Fitting a nanobody to a CatB-related O-acetyltransferase

How does a binder hold on to a surface where aromatic rings lie among charged side chains? Rings offer packing, but charges give up water reluctantly and need suitable partners. That is the problem posed by this site on the CatB-related O-acetyltransferase of Bacteroides salyersiae. All structures and binding effects here come from computer prediction, and none from laboratory measurement.

Target sequence: MRFEFLFRNRFCRGIIAIYHTYFSFKRSSLAYCHESVRIGTPFIVGNPKNVFLYENVSIGGGEISATNAKFIMKKNSVCSSGLMVRTGNHYQEVGKLFRLIDDAYKLEHGLVEKFDKDVVVEEDVWLGVNVTLLSGVTVGRGAIVAAGSVVTKDVPPYSVVGGVPARFIKFKWPLEDILKHERIIYTVDERISENKLVEIVGQYCK

Starting nanobody: QVQLVETGGGLVQPGGSLRLSCTASGFTFSKDFNTWYRQAPGKQRELVAVIAPGDGSTNYTDSVRGRFTISRDNTKNMVYLQMNSLKPEDTAVYYCNVVTGSSWGQGTQVTVSS

Predicted complex (target, then binder):
């Protein structure tokens, strides 16, 4: 009732509108954001011209810092709230204070490509709530990243990983069902090759 | 291997126009996002324009919005950047690429000077 009174006041509605405008994320600031993308709040993006959100991506909110490298989230991938992405990494040097080693220092000494690397979420990935993706990782097609995980290494396609740091738990399906899924969903030129999937699954099924 | 070749750069006066072209071998542009980047001396490459696969929807960095137009000709497998109302700050080497691509061409120099 008191809140409804504030909504009826033109001055208070003006303040609410200014707050939303000032703190609202703008989709047009991204390098690409397909019209079908759904984004929850709060959502904070540093270096938004490095962020590409493909068709049918859903992000329940979080923070993306895409320093000197791209964050790419491919078709049909879904993240719950609290996504944290960092494409940037810090160079450390014996005898130099951390705060004195900035992006200008990295650029001047040819260190950007070594420390700032793309983060890629492939197609049809599910990221649980409060997942962190660090510099240079690829989350493979169809993978599931358990809630609260910190991903520091590539995640195999169709795998379930979790923890801090994230570790392989299992494949989502037996190999035959992975292959069946690929045949149903993807065209021949989009599929991960059968030989590659056999090799990947074999690495984890000792 | 994918090879990308940029053409159409040159010297132009402020307010002028140029049309850049991008060709590729071993690659079909319509299957991924196509991008134009530029790199001024002493700076990192920065995104200029992007065009999506399929519906061809586009986006631009703010400094070029309304002046530059990215387009794709799927029949010729070519990507273009039409640059109008050029300004001195548009001076750079321009590169085309694909969003997931890791290889860069030589680029094409655009110089805007009186």
């Amino acid at each position: 009732m008191r809140f409804e009174f504030l909504f009826r006041n033109r001055f208070c509605r003006g303040i609410i509108a200014i707050y939303h405008t000032y703190f609202s994320f703008k989709r047009s600031s991204l390098a690409y954001c397909h019209e079908s993308v759904r984004i929850g709040t709060p959502f904070i993006v540093g270096n938004p011209k490095n962020v590409f959100l493909y068709e049918n991506v859903s992000i329940g909110g979080g923070e993306i810092s895409a320093t000197n490298a791209k964050f790419i989230m491919k078709k049909n991938s879904v993240c719950s709230s609290g996504l944290m992405v960092r494409t940037g990494n810090h160079y450390q040097e014996v005898g130099k204070l951390f705060r004195l080693i900035d992006d200008a220092y990295k650029l001047e000494h040819g260190l950007v490509e070594k420390f700032d690397k793309d983060v890629v979420v492939e197609e049809d990935v599910w990221l649980g709530v409060n997942v962190t993706l660090l510099s240079g990782v690829t989350v493979g097609r169809g993978a599931i990243v358990a809630a609260g995980s910190v991903v520091t290494k590539d995640v195999p396609p169709y795998s379930v990983v979790g923890g801090v740091p994230a570790r392989f738990i299992k494949f989502k399906w037996p190999l035959e069902d992975i292959l069946k899924h690929e045949r149903i969903i993807y065209t021949v030129d989009e599929r991960i090759s059968e030989n590659k999937l056999v090799e990947i699954v074999g690495q984890y099924c000792k | 291997q994918v090879q990308l070749v940029e053409t159409g750069g040159g010297l132009v006066q402020p307010g002028g126009s140029l049309r850049l072209s991008c060709t590729a071998s071993g690659f079909t542009f319509s299957k991924d996002f196509n991008t134009w980047y530029r790199q001024a001396p002493g700076k990192q490459r920065e995104l200029v324009a992007v065009i999506a696969p399929g519906d061809g929807s586009t986006n631009y960095t703010d400094s070029v919005r309304g002046r530059f137009t990215i387009s794709r000709d799927n029949t010729k497998n070519m990507v273009y950047l039409q640059m109008n109302s050029l300004k001195p700050e548009d001076t750079a080497v321009y590169y085309c690429n694909v969003v997931t691509g890791s290889s860069w061409g030589q680029g094409t120099q655009v110089t805007v000077s009186s």

Numbering runs sequentially along each chain, without an antibody scheme. Mutations are always in the binder, and each mutant is compared with the working design, the best one so far.

What happens with K31H and N59F? The binder's Lys31, in CDR1, has no lasting contact, while its Asn59, in CDR2, hydrogen-bonds to the backbone of target Leu30 and Ala31.

Prediction: Computed binding goes down sharply, and the mutant cannot be placed reliably. Phenylalanine cannot make those hydrogen bonds, a plausible cause, though K31H may contribute.

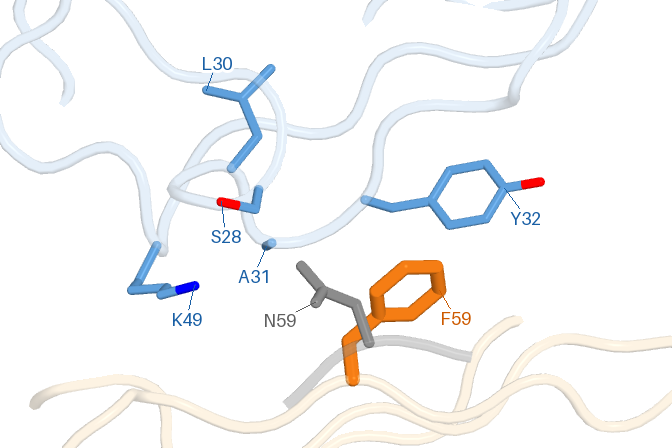
N59F near target Leu30, Ala31 and Tyr32, with the old side chain gray, the new one orange and target residues blue. Throughout, dashed lines are the polar contacts of just the one model drawn; only those that persist from model to model count as bonds in the text.

How about D55Y with T100D? The binder's Asp55, in CDR2, grazes target His34, and its Thr100, in CDR3, brushes target Tyr54 and Lys74.

Prediction: Computed binding goes down, with no dependable pose. Such faint original contacts do not explain the loss.

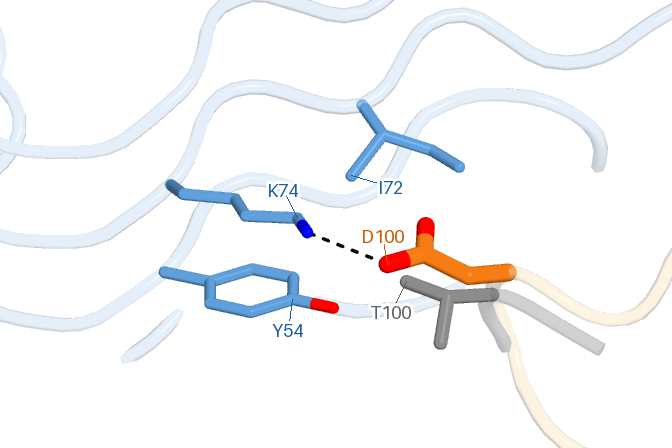
T100D with target Tyr54, Ile72 and Lys74.

Is there room for T35I and A52Y? The binder's Thr35, in CDR1, rests against target Phe52, and its Ala52, in CDR2, against target Tyr32.

Prediction: A large drop in computed binding leaves the pose uncertain. Both side chains grow, so crowding against the target's rings is possible, but neither mutation is tested alone.

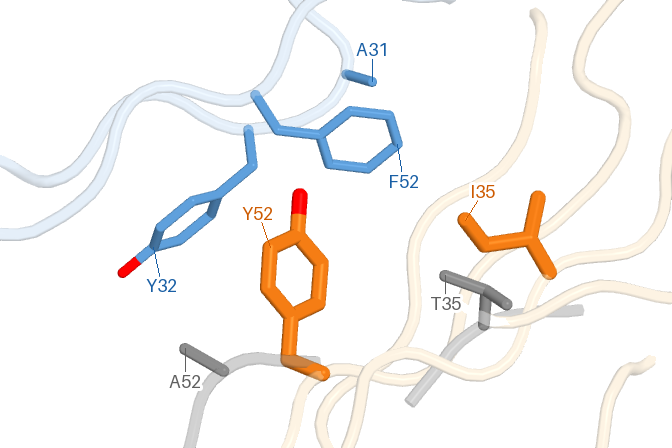
A52Y and T35I with target Ala31, Tyr32 and Phe52.

What do F33H and V98I do? The binder's Phe33, in CDR1, lies against target Tyr32 and Tyr54. Its Val98, in CDR3, has no regular partner.

Prediction: Computed binding goes up, and this becomes the working design. His33 retains both tyrosine contacts, Ile98 stays off the target, and the binder's Asp32 gains a hydrogen bond to target Tyr54. A smaller, more polar ring may suit these tyrosines, although Ile98 could be helping indirectly.

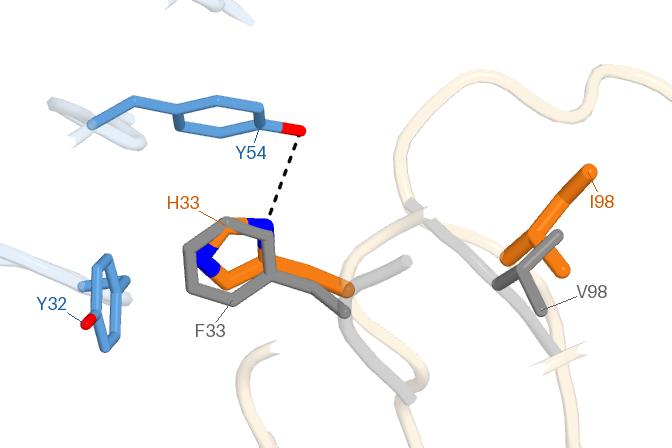
F33H and V98I with target Tyr32 and Tyr54.

What follows from G54E alone? The binder's Gly54, in CDR2, makes no consistent contact.

Prediction: Up goes computed binding, and Glu54 joins the working design. It forms a salt bridge with target Lys75. It also approaches target Glu55 and Glu190, and the binder's Asp55 now lies near Glu55, but the bridge apparently outweighs these repulsions.

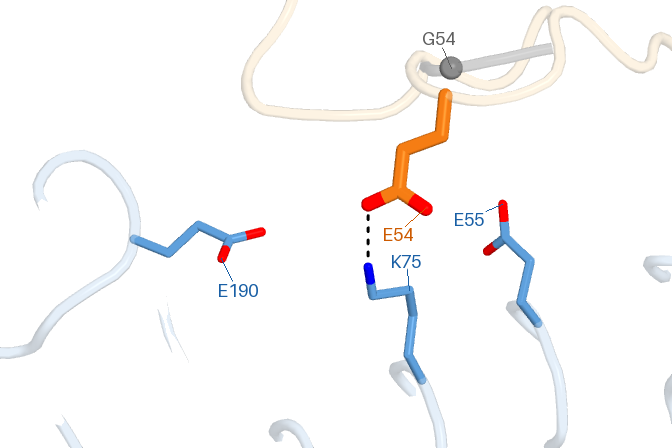
G54E with target Glu55, Lys75 and Glu190.

How does CDR3 respond to V99E and G101Y? The binder's Val99 nestles against target Phe52 and Ile72, and its backbone hydrogen-bonds to target Lys70. Its Gly101 just skims that lysine.

Prediction: Computed binding goes down steeply, and no trustworthy pose emerges. A charge on that hydrophobic patch is probably costly, and the bulky tyrosine may add to the trouble.

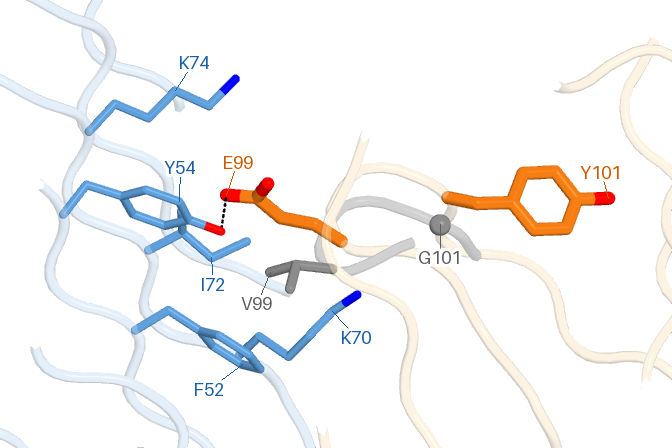
V99E and G101Y with target Phe52, Tyr54, Lys70, Ile72 and Lys74.

What about N59P with T100D? The binder's Asn59 bonds to the backbone of target Leu30 and Ala31 and leans on Ala31. Its Thr100 lightly touches target Ile72 and Lys74.

Prediction: Computed binding goes far down. Asp100 forms a salt bridge with target Lys74, but Pro59 merely rests on target Tyr32, and the binder's Ser57 loses its hydrogen bond to that ring's residue. The missing backbone bonds are a likely cause, though both mutants carrying T100D fare poorly.

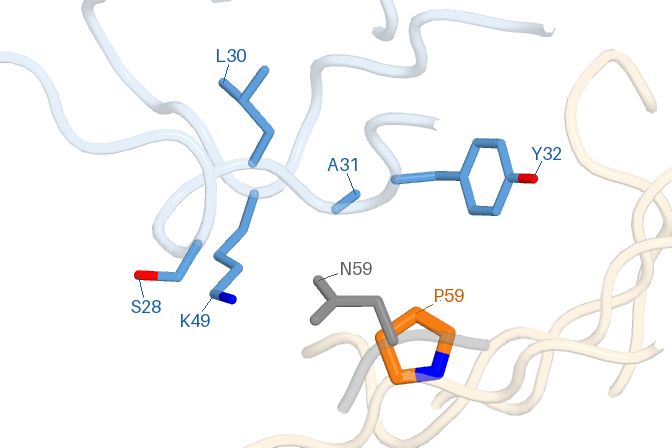
N59P with target Ser28, Leu30, Ala31, Tyr32 and Lys49.

What would D32I and H33Y do to CDR1? The binder's Asp32 hydrogen-bonds to target Tyr54, and its His33 sits against target Tyr32 and Tyr54.

Prediction: The pose becomes unreliable as computed binding goes down heavily. Isoleucine cannot replace the hydrogen bond, and tyrosine needs more room than histidine, so either could be responsible.

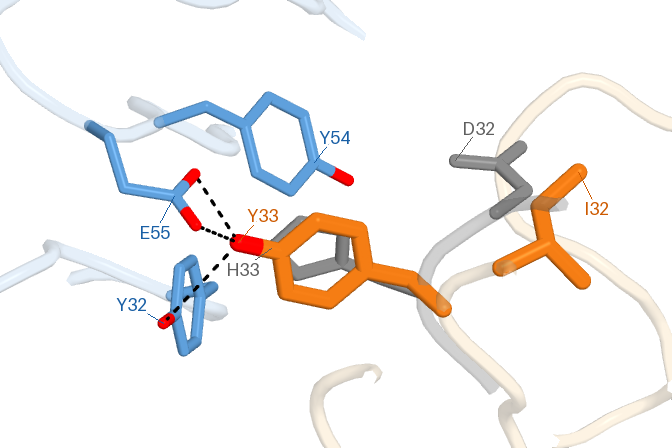
H33Y and D32I with target Tyr32, Tyr54 and Glu55.

What difference does one methyl group make, in S57T? The binder's Ser57, in CDR2, hydrogen-bonds to target Tyr32.

Prediction: Computed binding goes down. Thr57 keeps a hydroxyl but has no stable contact, and binder Val50 and Asp55 lose their holds on target Tyr32 and His34. Framework Gln44 and Arg45 gain contacts, including a salt bridge from Arg45 to target Glu113, without making up the difference. Branching may disturb how CDR2 sits.

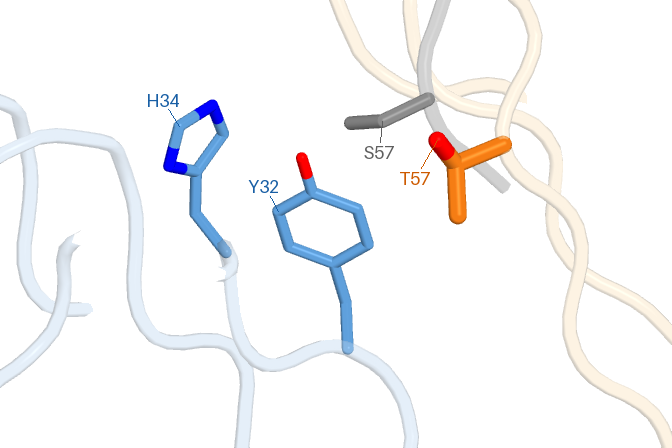
S57T with target Tyr32 and His34.

Where do V50T and T100H lead? The binder's Val50, in CDR2, presses on target Tyr32 and Phe52, while its Thr100 grazes target Ile72 and Lys74.

Prediction: Computed binding goes down a long way. Thr50 keeps Phe52 and bonds to the backbone of target Ala31, and His100 lies against Lys74. The hydrogen bond to target Tyr54 passes from binder Asp32 to His33. A hydroxyl may be unwelcome in this nonpolar spot, but the contacts give no clear explanation.

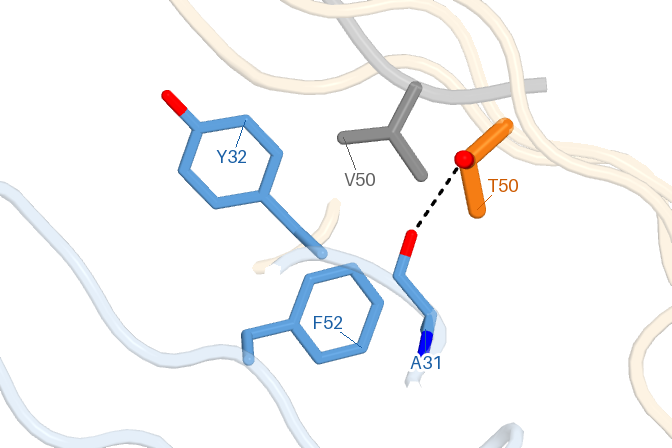
V50T with target Ala31, Tyr32 and Phe52.

And D32E with G101P? The binder's Asp32 hydrogen-bonds to target Tyr54, and its Gly101 hardly reaches target Lys70.

Prediction: Computed binding goes up, and both mutations enter the working design. Glu32 keeps the hydrogen bond and also lies against Tyr54, to which binder His33 now bonds as well. Framework Gln44 and Leu47 gain packing on target Asn68 and Lys49, while some CDR2 contacts lapse. Pro101 has no steady partner. Glutamate's extra reach may help, as may a stiffer CDR3.

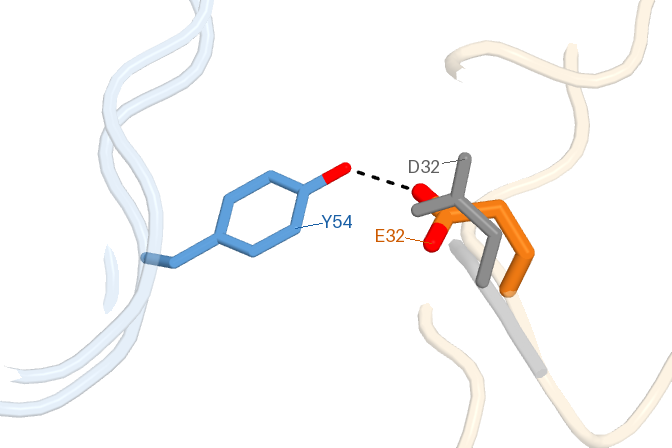
D32E with target Tyr54.

What does H33R do by itself? The binder's His33 contacts both target tyrosines, Tyr32 and Tyr54, and hydrogen-bonds to the latter.

Prediction: Computed binding goes down sharply, with no convincing pose. Arginine can donate hydrogen bonds, but its length and charge probably fit poorly where a compact ring sat.

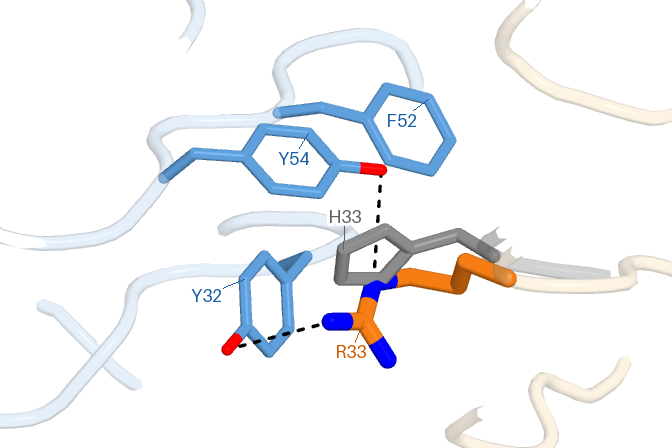
H33R with target Tyr32, Phe52 and Tyr54.

How do E32I and N59Y fare? The binder's Glu32 bonds to and leans on target Tyr54. Its Asn59 now bonds to the backbone of target Ser28, Leu30 and Ala31.

Prediction: The fall in computed binding is large, and the mutant finds no settled placement. Two polar anchors are replaced at once, which probably matters, though their shares cannot be separated.

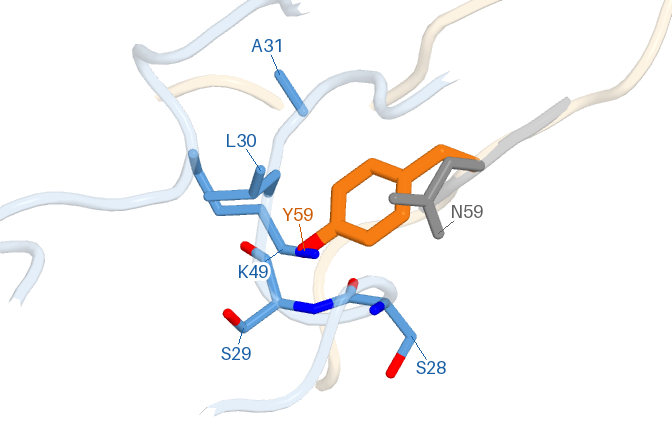
N59Y, laid onto the earlier design's pose, with target Ser28, Ser29, Leu30, Ala31 and Lys49.

What comes of T35M and N97D? The binder's Thr35 touches target Phe52, and its Asn97, in CDR3, hydrogen-bonds to target Lys70.

Prediction: Computed binding goes far down. Met35 still touches Phe52 and Asp97 forms a salt bridge with Lys70, but binder Glu32 loses target Tyr54 and binder Val99 stops packing against Lys70. The added bulk or the new charge may shift the binder out of register.

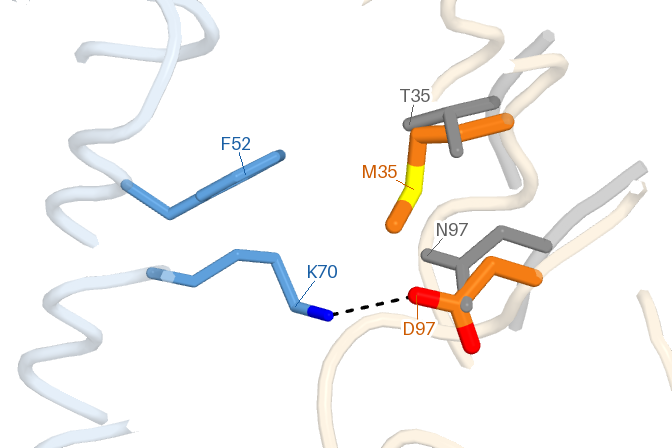
T35M and N97D with target Phe52 and Lys70.

What happens when the reversal H33F accompanies S102D? The binder's His33 contacts both target tyrosines and bonds to Tyr54, while its Ser102, in CDR3, hydrogen-bonds to target Lys70.

Prediction: Computed binding goes down by a wide margin. Phe33 keeps the packing but not the hydrogen bond. Asp102 bridges to Lys70 yet sits near target Asp118, and binder Val99 loses both its contacts with Lys70. New contacts from binder Tyr37 and Thr100 do not compensate. Either mutation could account for the loss.

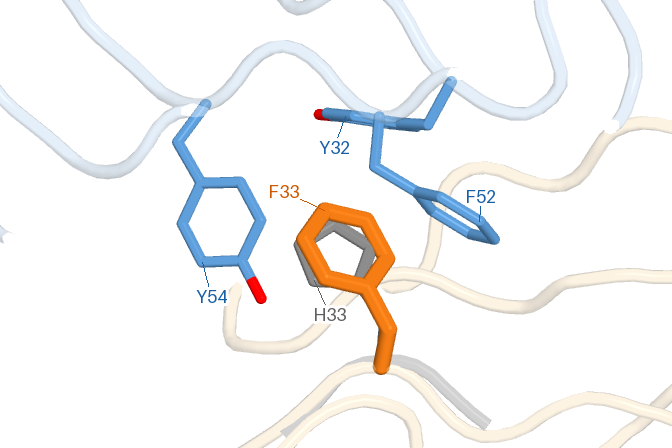
H33F with target Tyr32, Phe52 and Tyr54.

The best design overall carries D32E, F33H, G54E, V98I and G101P. Its computed binding is far above that of the start, and its interface is predicted with confidence.

Final nanobody: QVQLVETGGGLVQPGGSLRLSCTASGFTFSKEHNTWYRQAPGKQRELVAVIAPEDGSTNYTDSVRGRFTISRDNTKNMVYLQMNSLKPEDTAVYYCNIVTPSSWGQGTQVTVSS

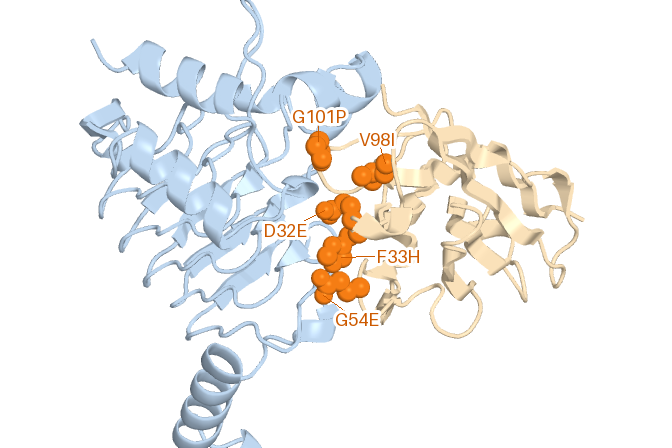
The final complex, with the target pale blue, the binder pale orange and side chains that differ from the start as orange spheres.

So what does this target want? At its Tyr32 and Tyr54, the predictions favor a compact polar ring, binder His33, beside an acid that both packs and hydrogen-bonds, binder Glu32. Around target Tyr32, Phe52 and Ile72, they favor modest side chains: the binder's Thr35, Val50, Ala52 and Val99. The target backbone at Ser28, Leu30 and Ala31 suits the amide of binder Asn59. Target Lys75 welcomes an acid at binder position 54, whereas target Lys70 appears best served by neutral Asn97 and Ser102 and the backbone of Val99.

The predictions argue against arginine at binder position 33 and threonine at 57. More tentatively, since these mutations come in pairs, they discourage replacing Asn59, putting isoleucine at 32, adding bulk at 35 or 52, and placing acids at 97, 99, 100 or 102. A new salt bridge seems to pay only when the surrounding fit survives.